The starting design is a nanobody against a ComF family protein from Bacillota.

Target sequence: MDESTCKICLEKEQDIPISFFLDDEVIVCKKCLERFRVHKKTYRIHNVNYHILYEYDTWIEGLFFQFKEQRDIVLKDIFLYAEKDFLKKKLKSFDCIALCSGEEKRALRGFEPVLEIFKEVKEPIASPFYRTDSIKQSSLSKEQRKQIHCSLKKKICYPIRNRSRQLLLDDVITTGQTIKAALLLISCRDVLVLAAHPLWIEEHADDQIKHSFWK

Starting binder: QVQLQESGGGLVQAGGSLRLSCTVSGRTSDYDVFGWFRQAAGKGREFVAAMYAKDGSTYHTDSVKGRFTISKDSAKNTMYLQMNSLKPEDTAVYYCAHRDWLDGGSRPFDFSNWGQGTQVTVSS

Computed backbone of the complex, before any changes:
């Protein structure tokens, strides 16, 4: 009855002549898929492998803006669409752990972006982190308040697993400080990030390695 | 610190065109993001468009897509917003904005440096 519509550009897909026989819905058209700056490279930093899917640019930032700030939950499955079957297979061998957003943003948004994006390719995903946004600042010096800005905590009831099979999930890396904070709280040798800022990539160019994650 | 100065605002008839300019001074980098926002009387500031300095890639909000175009003249260190097919609902104060790469990532199109604004009024 209805033709498949691309969730990004909202145009009807015209280039799928046999989709009716496959019973699969096209959710991202070929033109929009080609606009993702596919990176698929791994960086080794202090014995941790950072697996990067995309390079961050203004276009993917626009998609994150629609998804995160305009709360368009329909977009949750566009980010991994091209890699869905590959990542389903790859992530089977991992215990996946998601980073979280701040408490205020979670309450306003009504969902965790990392969880919603990655549950397309992996369940269960552990969410052992929280952020505190209630620190009594009246009792702290200005220097002490700088230390409170790194608010990431781990839930006490969540077991610490020191195994190479853990995979930390995040959506965007810029400076890497949130991921570094998480790595102090859990033992993890692998991180998968949807998108990395070009300056992060340039800064770590010498840390790039060949790795079987993307094979 | 980066400083921004808008110009080119004014009164224009519906259906008309106007080009806003944003002169950029101070230290910038190819990884910076530039944008335009607008604020109509009694409303919050609304995102209009953004441009990544390194490769010129752009994003336009749906209400202006196809009518407005963000661009940059690197030789003049000036960013533009070309506004075509103007409507009365485009009436607002338009702000040029800038973001350092260090400020991005967690919140898309969250900008840290702002110009003073220029008024655009579209009469019916």
């Amino acid at each position: 009855m209805d033709e498949s519509t691309c969730k990004i550009c909202l145009e009807k897909e015209q280039d799928i002549p046999i989709s009716f026989f496959l019973d699969d819905e096209v959710i991202v058209c070929k033109k929009c898929l080609e606009r993702f700056r596919v990176h698929k490279k791994t960086y080794r930093i202090h014995n941790v492998n950072y697996h990067i899917l995309y390079e961050y640019d203004t276009w993917i930032e626009g998609l994150f803006f629609q998804f995160k700030e305009q709360r368009d939950i329909v977009l949750k499955d566009i980010f991994l669409y091209a890699e869905k079957d590959f990542l389903k297979k790859k992530l089977k061998s991992f215990d996946c752990i998601a980073l979280c957003s701040g408490e205020e943003k979670r309450a306003l948004r009504g969902f965790e972006p990392v969880l919603e994006i990655f549950k397309e390719v992996k369940e269960p995903i552990a969410s052992p982190f929280y952020r505190t946004d209630s620190i009594k600042q009246s009792s702290l010096s200005k220097e002490q308040r700088k230390q409170i800005h790194c608010s990431l905590k781990k839930k006490i009831c969540y077991p610490i697993r020191n195994r190479s099979r853990q995979l930390l999930l995040d959506d965007v890396i810029t400076t890497g400080q949130t991921i570094k904070a998480a790595l102090l709280l859990i033992s993890c040798r692998d991180v998968l990030v949807l998108a990395a800022h070009p300056l992060w990539i340039e800064e770590h160019a010498d840390d790039q390695i060949k790795h079987s994650f993307w094979k | 610190q980066v400083q921004l100065q808008e110009s080119g605002g004014g009164l224009v008839q519906a259906g008309g065109s106007l080009r806003l300019s944003c002169t950029v001074s101070g230290r910038t980098s190819d990884y910076d993001v530039f944008g335009w926002f607008r604020q109509a009387a009694g409303k919050g500031r609304e995102f209009v468009a953004a441009m990544y300095a390194k490769d010129g890639s752009t994003y336009h909000t749906d209400s202006v897509k196809g009518r407005f175009t963000i661009s940059k003249d690197s030789a003049k260190n000036t960013m533009y917003l070309q506004m075509n097919s103007l409507k009365p609902e485009d009436t607002a104060v338009y702000y040029c904005a800038h973001r350092d790469w260090l400020d991005g990532g967690s919140r898309p199109f969250d900008f840290s440096n702002w110009g003073q604004g220029t008024q655009v009024t579209v009469s019916s």

Structures and outcomes alike come from computational prediction, not measurement. Residues are numbered sequentially along each chain, without an antibody numbering scheme.

The binder's CDR3 lies against a target helix: Pro108 and Phe109 cover the surface around target Phe65, while Arg99 and Arg107 form salt bridges with target Glu61 and Glu69. Binder Tyr31 and Trp101 share a second patch at target His197 and Leu199, and CDR2 sits near target Thr58. Each round makes swaps in the template, the best design so far.

## Round 1

When you put arginine in place of Tyr31, lysine in place of Ala50 and glutamine in place of Arg107, predicted affinity falls. In the template, Tyr31 hydrogen-bonds to target Glu202, Ala50 grazes target Thr58, and Arg107 pairs with target Glu69. The variant has no reliable pose, so the lost ring and salt bridge are only possible causes.

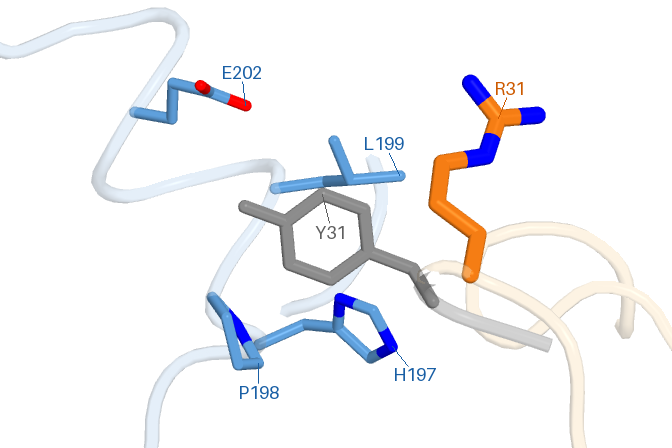
Arginine (orange) in place of Tyr31 (gray), laid onto the template's pose beside target His197, Pro198, Leu199 and Glu202 (blue). In every panel, a dashed line is a polar contact in that particular model; the text follows the consensus of the predictions, so the two can differ.

## Round 2

Combining phenylalanine in place of Tyr52, proline in place of Gly104 and arginine in place of Ser106 seems to diminish predicted affinity. Binder Tyr52 rests on target Pro198, while Gly104 and Ser106 hardly reach the target. Proline could restrict the loop, but the variant's placement is too uncertain to tell.

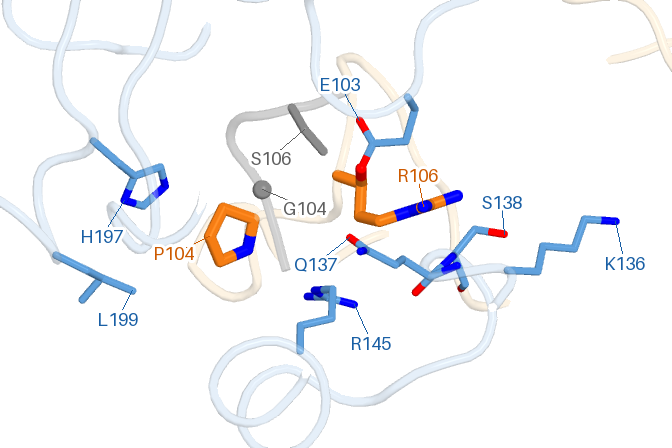
Arginine in place of Ser106 and proline in place of Gly104, with target Lys136, Gln137 and Arg145.

## Round 3

As for arginine in place of Tyr59 with aspartate in place of both Arg99 and Pro108, the binder is predicted to bind far worse. The original residues meet target Gln66, Glu61 and Phe65, respectively. No dependable pose emerges, though two new acids near target Glu61 would plausibly be repelled.

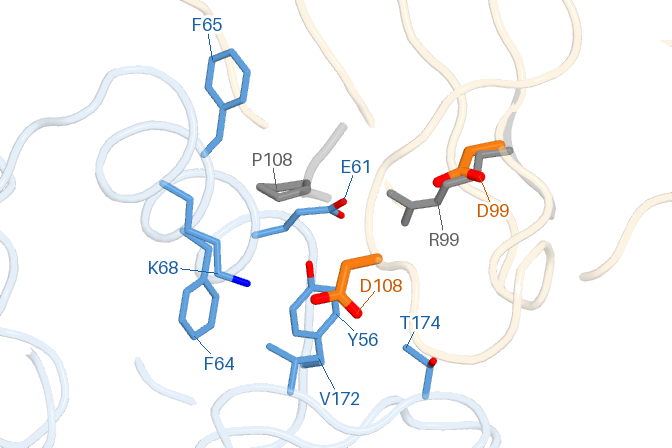
Aspartate in place of Pro108 and Arg99, laid onto the template's pose by target Glu61, Phe64 and Phe65.

## Round 4

When tyrosine in place of Pro108 is applied alone, modelled binding weakens sharply. The proline nestles among target Glu61, Phe64, Phe65, Lys68 and Glu69, whereas the variant cannot be placed confidently. This spot probably needs a compact residue or the bend proline gives the loop.

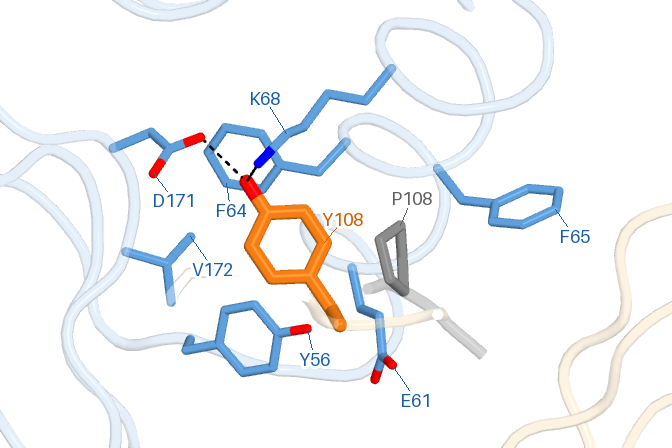
Tyrosine in place of Pro108, with target Glu61, Phe64, Phe65 and Lys68.

## Round 5

With tyrosine in place of Arg99, lysine in place of Ser106 and tryptophan in place of Phe109, interaction is expected to be strongly disfavoured. The charge that paired with target Glu61 is gone, and a larger ring may crowd the helix where binder Phe109 lies over target Gly62. The new contacts are unresolved.

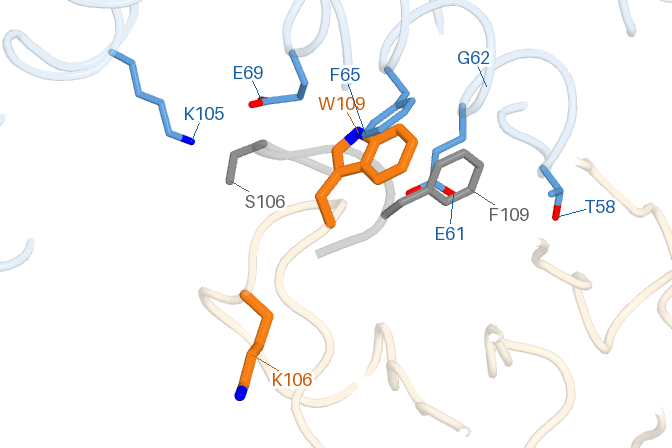
Tryptophan in place of Phe109 and lysine in place of Ser106, laid onto the template's pose with target Gly62, Phe65 and Lys105.

## Round 6

When you put phenylalanine in place of Tyr31, arginine in place of Tyr52 and leucine in place of Trp101, computed affinity falls steeply. The binder gives up two aromatic side chains and the hydroxyl available to target Glu202. There is no trustworthy pose, and no single swap can be blamed.

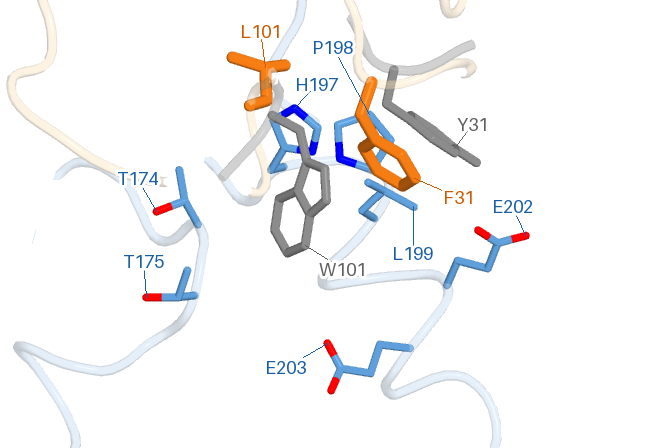
Leucine in place of Trp101 and phenylalanine in place of Tyr31, laid onto the template's pose near target His197, Leu199 and Glu202.

## Round 7

Leucine in place of Trp101, by itself, seems to greatly diminish predicted affinity. The tryptophan spans target Thr174, His197 and Leu199, probably more surface than leucine can cover. The pose is again uncertain, but this swap alone could account for round 6.

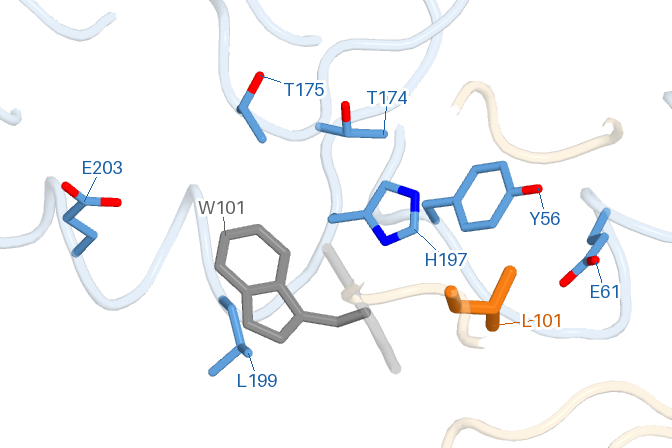
Leucine in place of Trp101, with target Thr174, His197 and Leu199.

## Round 8

As for aspartate in place of Gly104, the binder ends up with better predicted binding, and this becomes the template. Glycine only brushed target Thr174. Aspartate hydrogen-bonds to that threonine and to the target backbone from Thr174 through Thr178, suggesting a loop whose amides can cradle a carboxylate. Binder Leu102 also gains contact with target Tyr56 and Thr174.

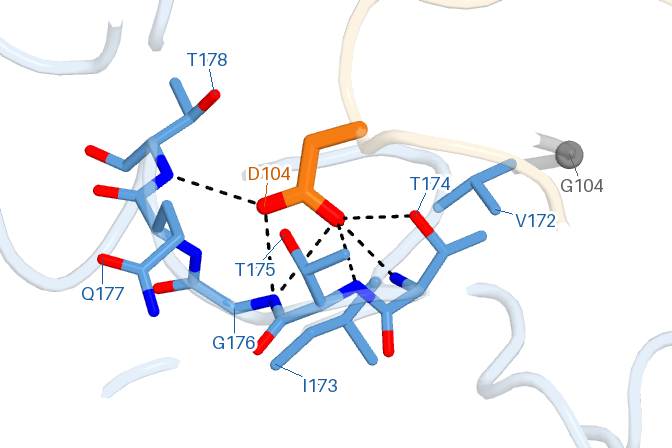
Aspartate in place of Gly104 by target Val172 through Thr178, with the old binder laid onto the new pose.

## Round 9

When isoleucine in place of Tyr52, tryptophan in place of Tyr59 and tyrosine in place of Leu102 are applied, binding is expected to weaken greatly. In the template, Tyr52 now makes little contact, Tyr59 leans on target Thr58 and Gly62, and Leu102 on target Tyr56 and Thr174. The larger rings may not fit, though no convincing pose shows this.

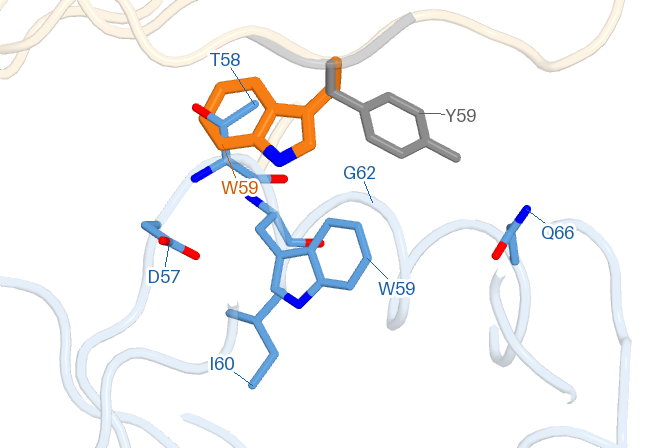
Tryptophan in place of Tyr59, laid onto the template's pose near target Thr58, Gly62 and Gln66.

## Round 10

With aspartate in place of Tyr52, interaction is predicted to be favoured, and the swap is kept. Where tyrosine skimmed target Tyr56 and Thr58, aspartate hydrogen-bonds to both the side chain and backbone of Thr58. A short acid likely suits the exposed amides at the start of this helix. Binder Ser57 adds hydrogen bonds to target Asp57 and Trp59.

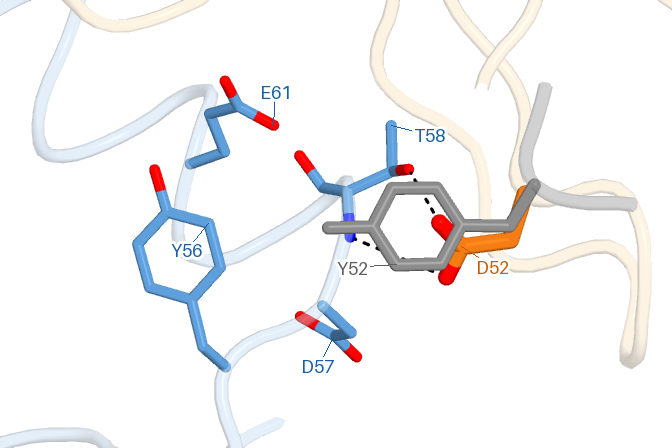
Aspartate in place of Tyr52, with target Tyr56, Asp57 and Thr58.

## Round 11

When you put tyrosine in place of Trp101, predicted affinity drops sharply. In this template the tryptophan lies against target Arg145; tyrosine meets target Leu199 instead, and binder residues 102 to 104 lose their backbone hydrogen bonds to target Thr174. Taken with the leucine result, this suggests the large indole helps position the loop.

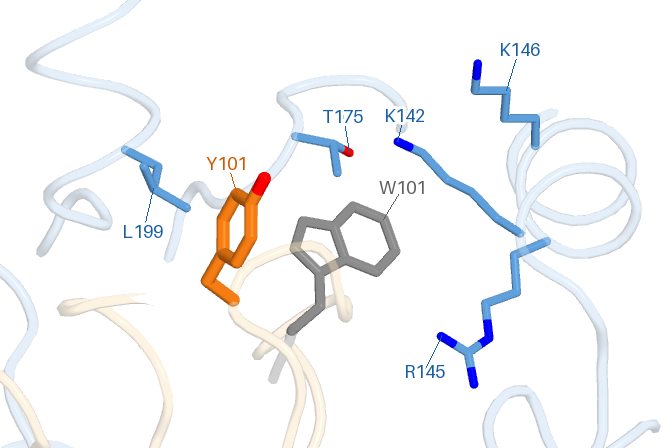
Tyrosine in place of Trp101, with target Arg145, Thr175 and Leu199.

## Round 12

Combining phenylalanine in place of both Tyr59 and Asp103 with asparagine in place of Ser106 seems to enhance computed affinity, and all three join the template. Binder Phe59 trades a hydrogen bond to target Gln66 for packing. Position 103 gives up a salt bridge with target Arg145 and settles against target Tyr56, Thr174 and His197. Binder Asn106 makes a backbone hydrogen bond to target Arg109, where serine made little contact. Their separate contributions are unknown.

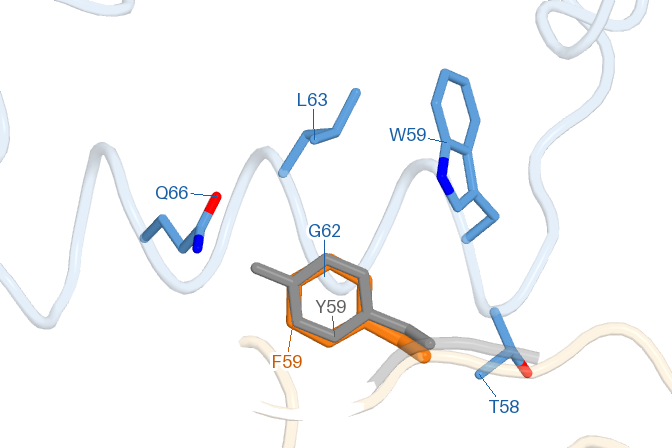
Phenylalanine in place of Tyr59, with target Thr58, Trp59, Gly62 and Gln66.

## Round 13

As for tyrosine in place of Asp52, leucine in place of Trp101 and glutamate in place of Phe103, modelled binding ends up far worse. These swaps remove the acid bonded to target Thr58 and two rings against target His197. No firm pose results, but the loss agrees with rounds 7 and 10.

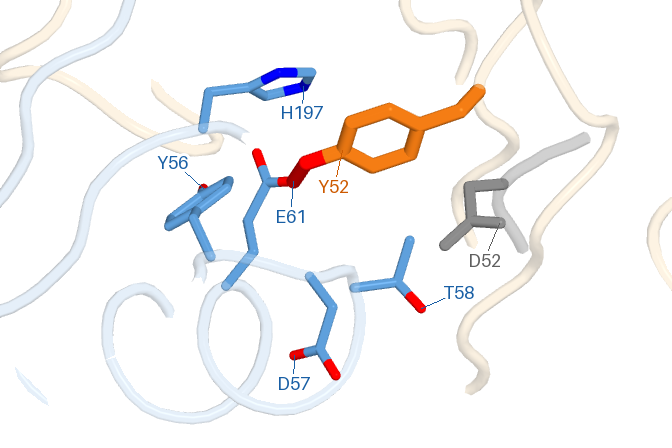
Tyrosine in place of Asp52, with target Tyr56, Asp57 and Thr58.

## Round 14

When tryptophan in place of Phe59, valine in place of Leu102 and glycine in place of Asn106 are applied, predicted binding weakens greatly. The new ring leaves target Thr58 and Gln66 and reaches Leu63. Valine keeps the backbone bond to target Arg145 but shifts its packing to Lys142, and glycine loses the bond to target Arg109. Any of these could contribute.

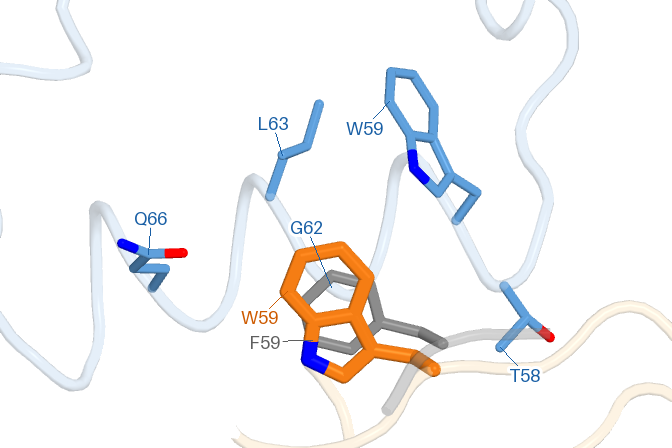
Tryptophan in place of Phe59, with target Trp59, Gly62 and Leu63.

## Round 15

With leucine in place of Val33, interaction is predicted to be strongly disfavoured. Valine scarcely reaches target Thr58, whereas leucine rests against it. Binder Asp52 and Ser57 lose hydrogen bonds to target Thr58 and Asp57, so the added bulk probably disturbs this polar network.

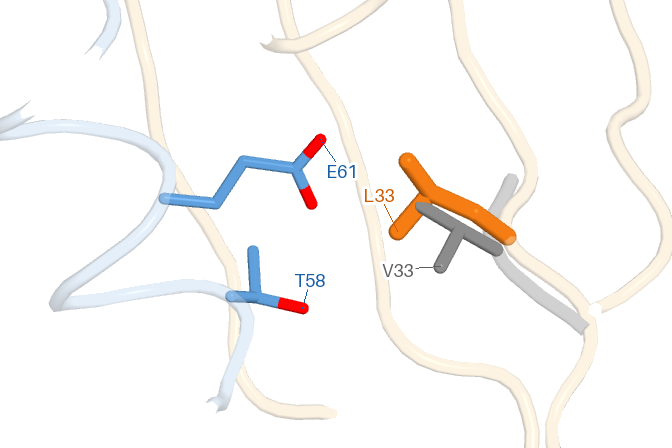
Leucine in place of Val33, with target Thr58 and Glu61.

## The resulting design

The best design is the round 12 template, carrying Asp52, Phe59, Phe103, Asp104 and Asn106. It is predicted to bind far better than the start, with a confidently modelled interface.

Final binder: QVQLQESGGGLVQAGGSLRLSCTVSGRTSDYDVFGWFRQAAGKGREFVAAMDAKDGSTFHTDSVKGRFTISKDSAKNTMYLQMNSLKPEDTAVYYCAHRDWLFDGNRPFDFSNWGQGTQVTVSS

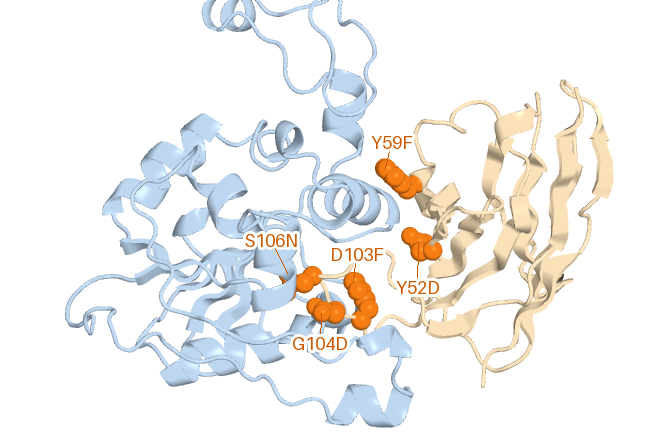
The final complex, with the target pale blue, the binder pale orange and the changed side chains as orange spheres.

## What the target wants

The predictions favour a compact proline at binder position 108, against target Phe64 and Phe65, and tryptophan at 101, near target His197 and Leu199. Binder Arg99 supplies a positive partner for target Glu61, and binder Tyr31 and Phe109 supply aromatic packing, although these three were only changed alongside others.

Aspartate is favoured at binder positions 52 and 104, each on its own evidence. The first bonds to target Thr58. The second initially engages the target's Thr174 loop but lies against Gln137 in the final model, so its role is less certain. Phenylalanines at binder positions 59 and 103 and asparagine at 106 are favoured as a set.

The predictions argue against smaller side chains at 101, a bulky ring at 108 and extra bulk at 33. Tryptophan at 59 and acids facing target Glu61 also look unfavourable, though only from combined swaps.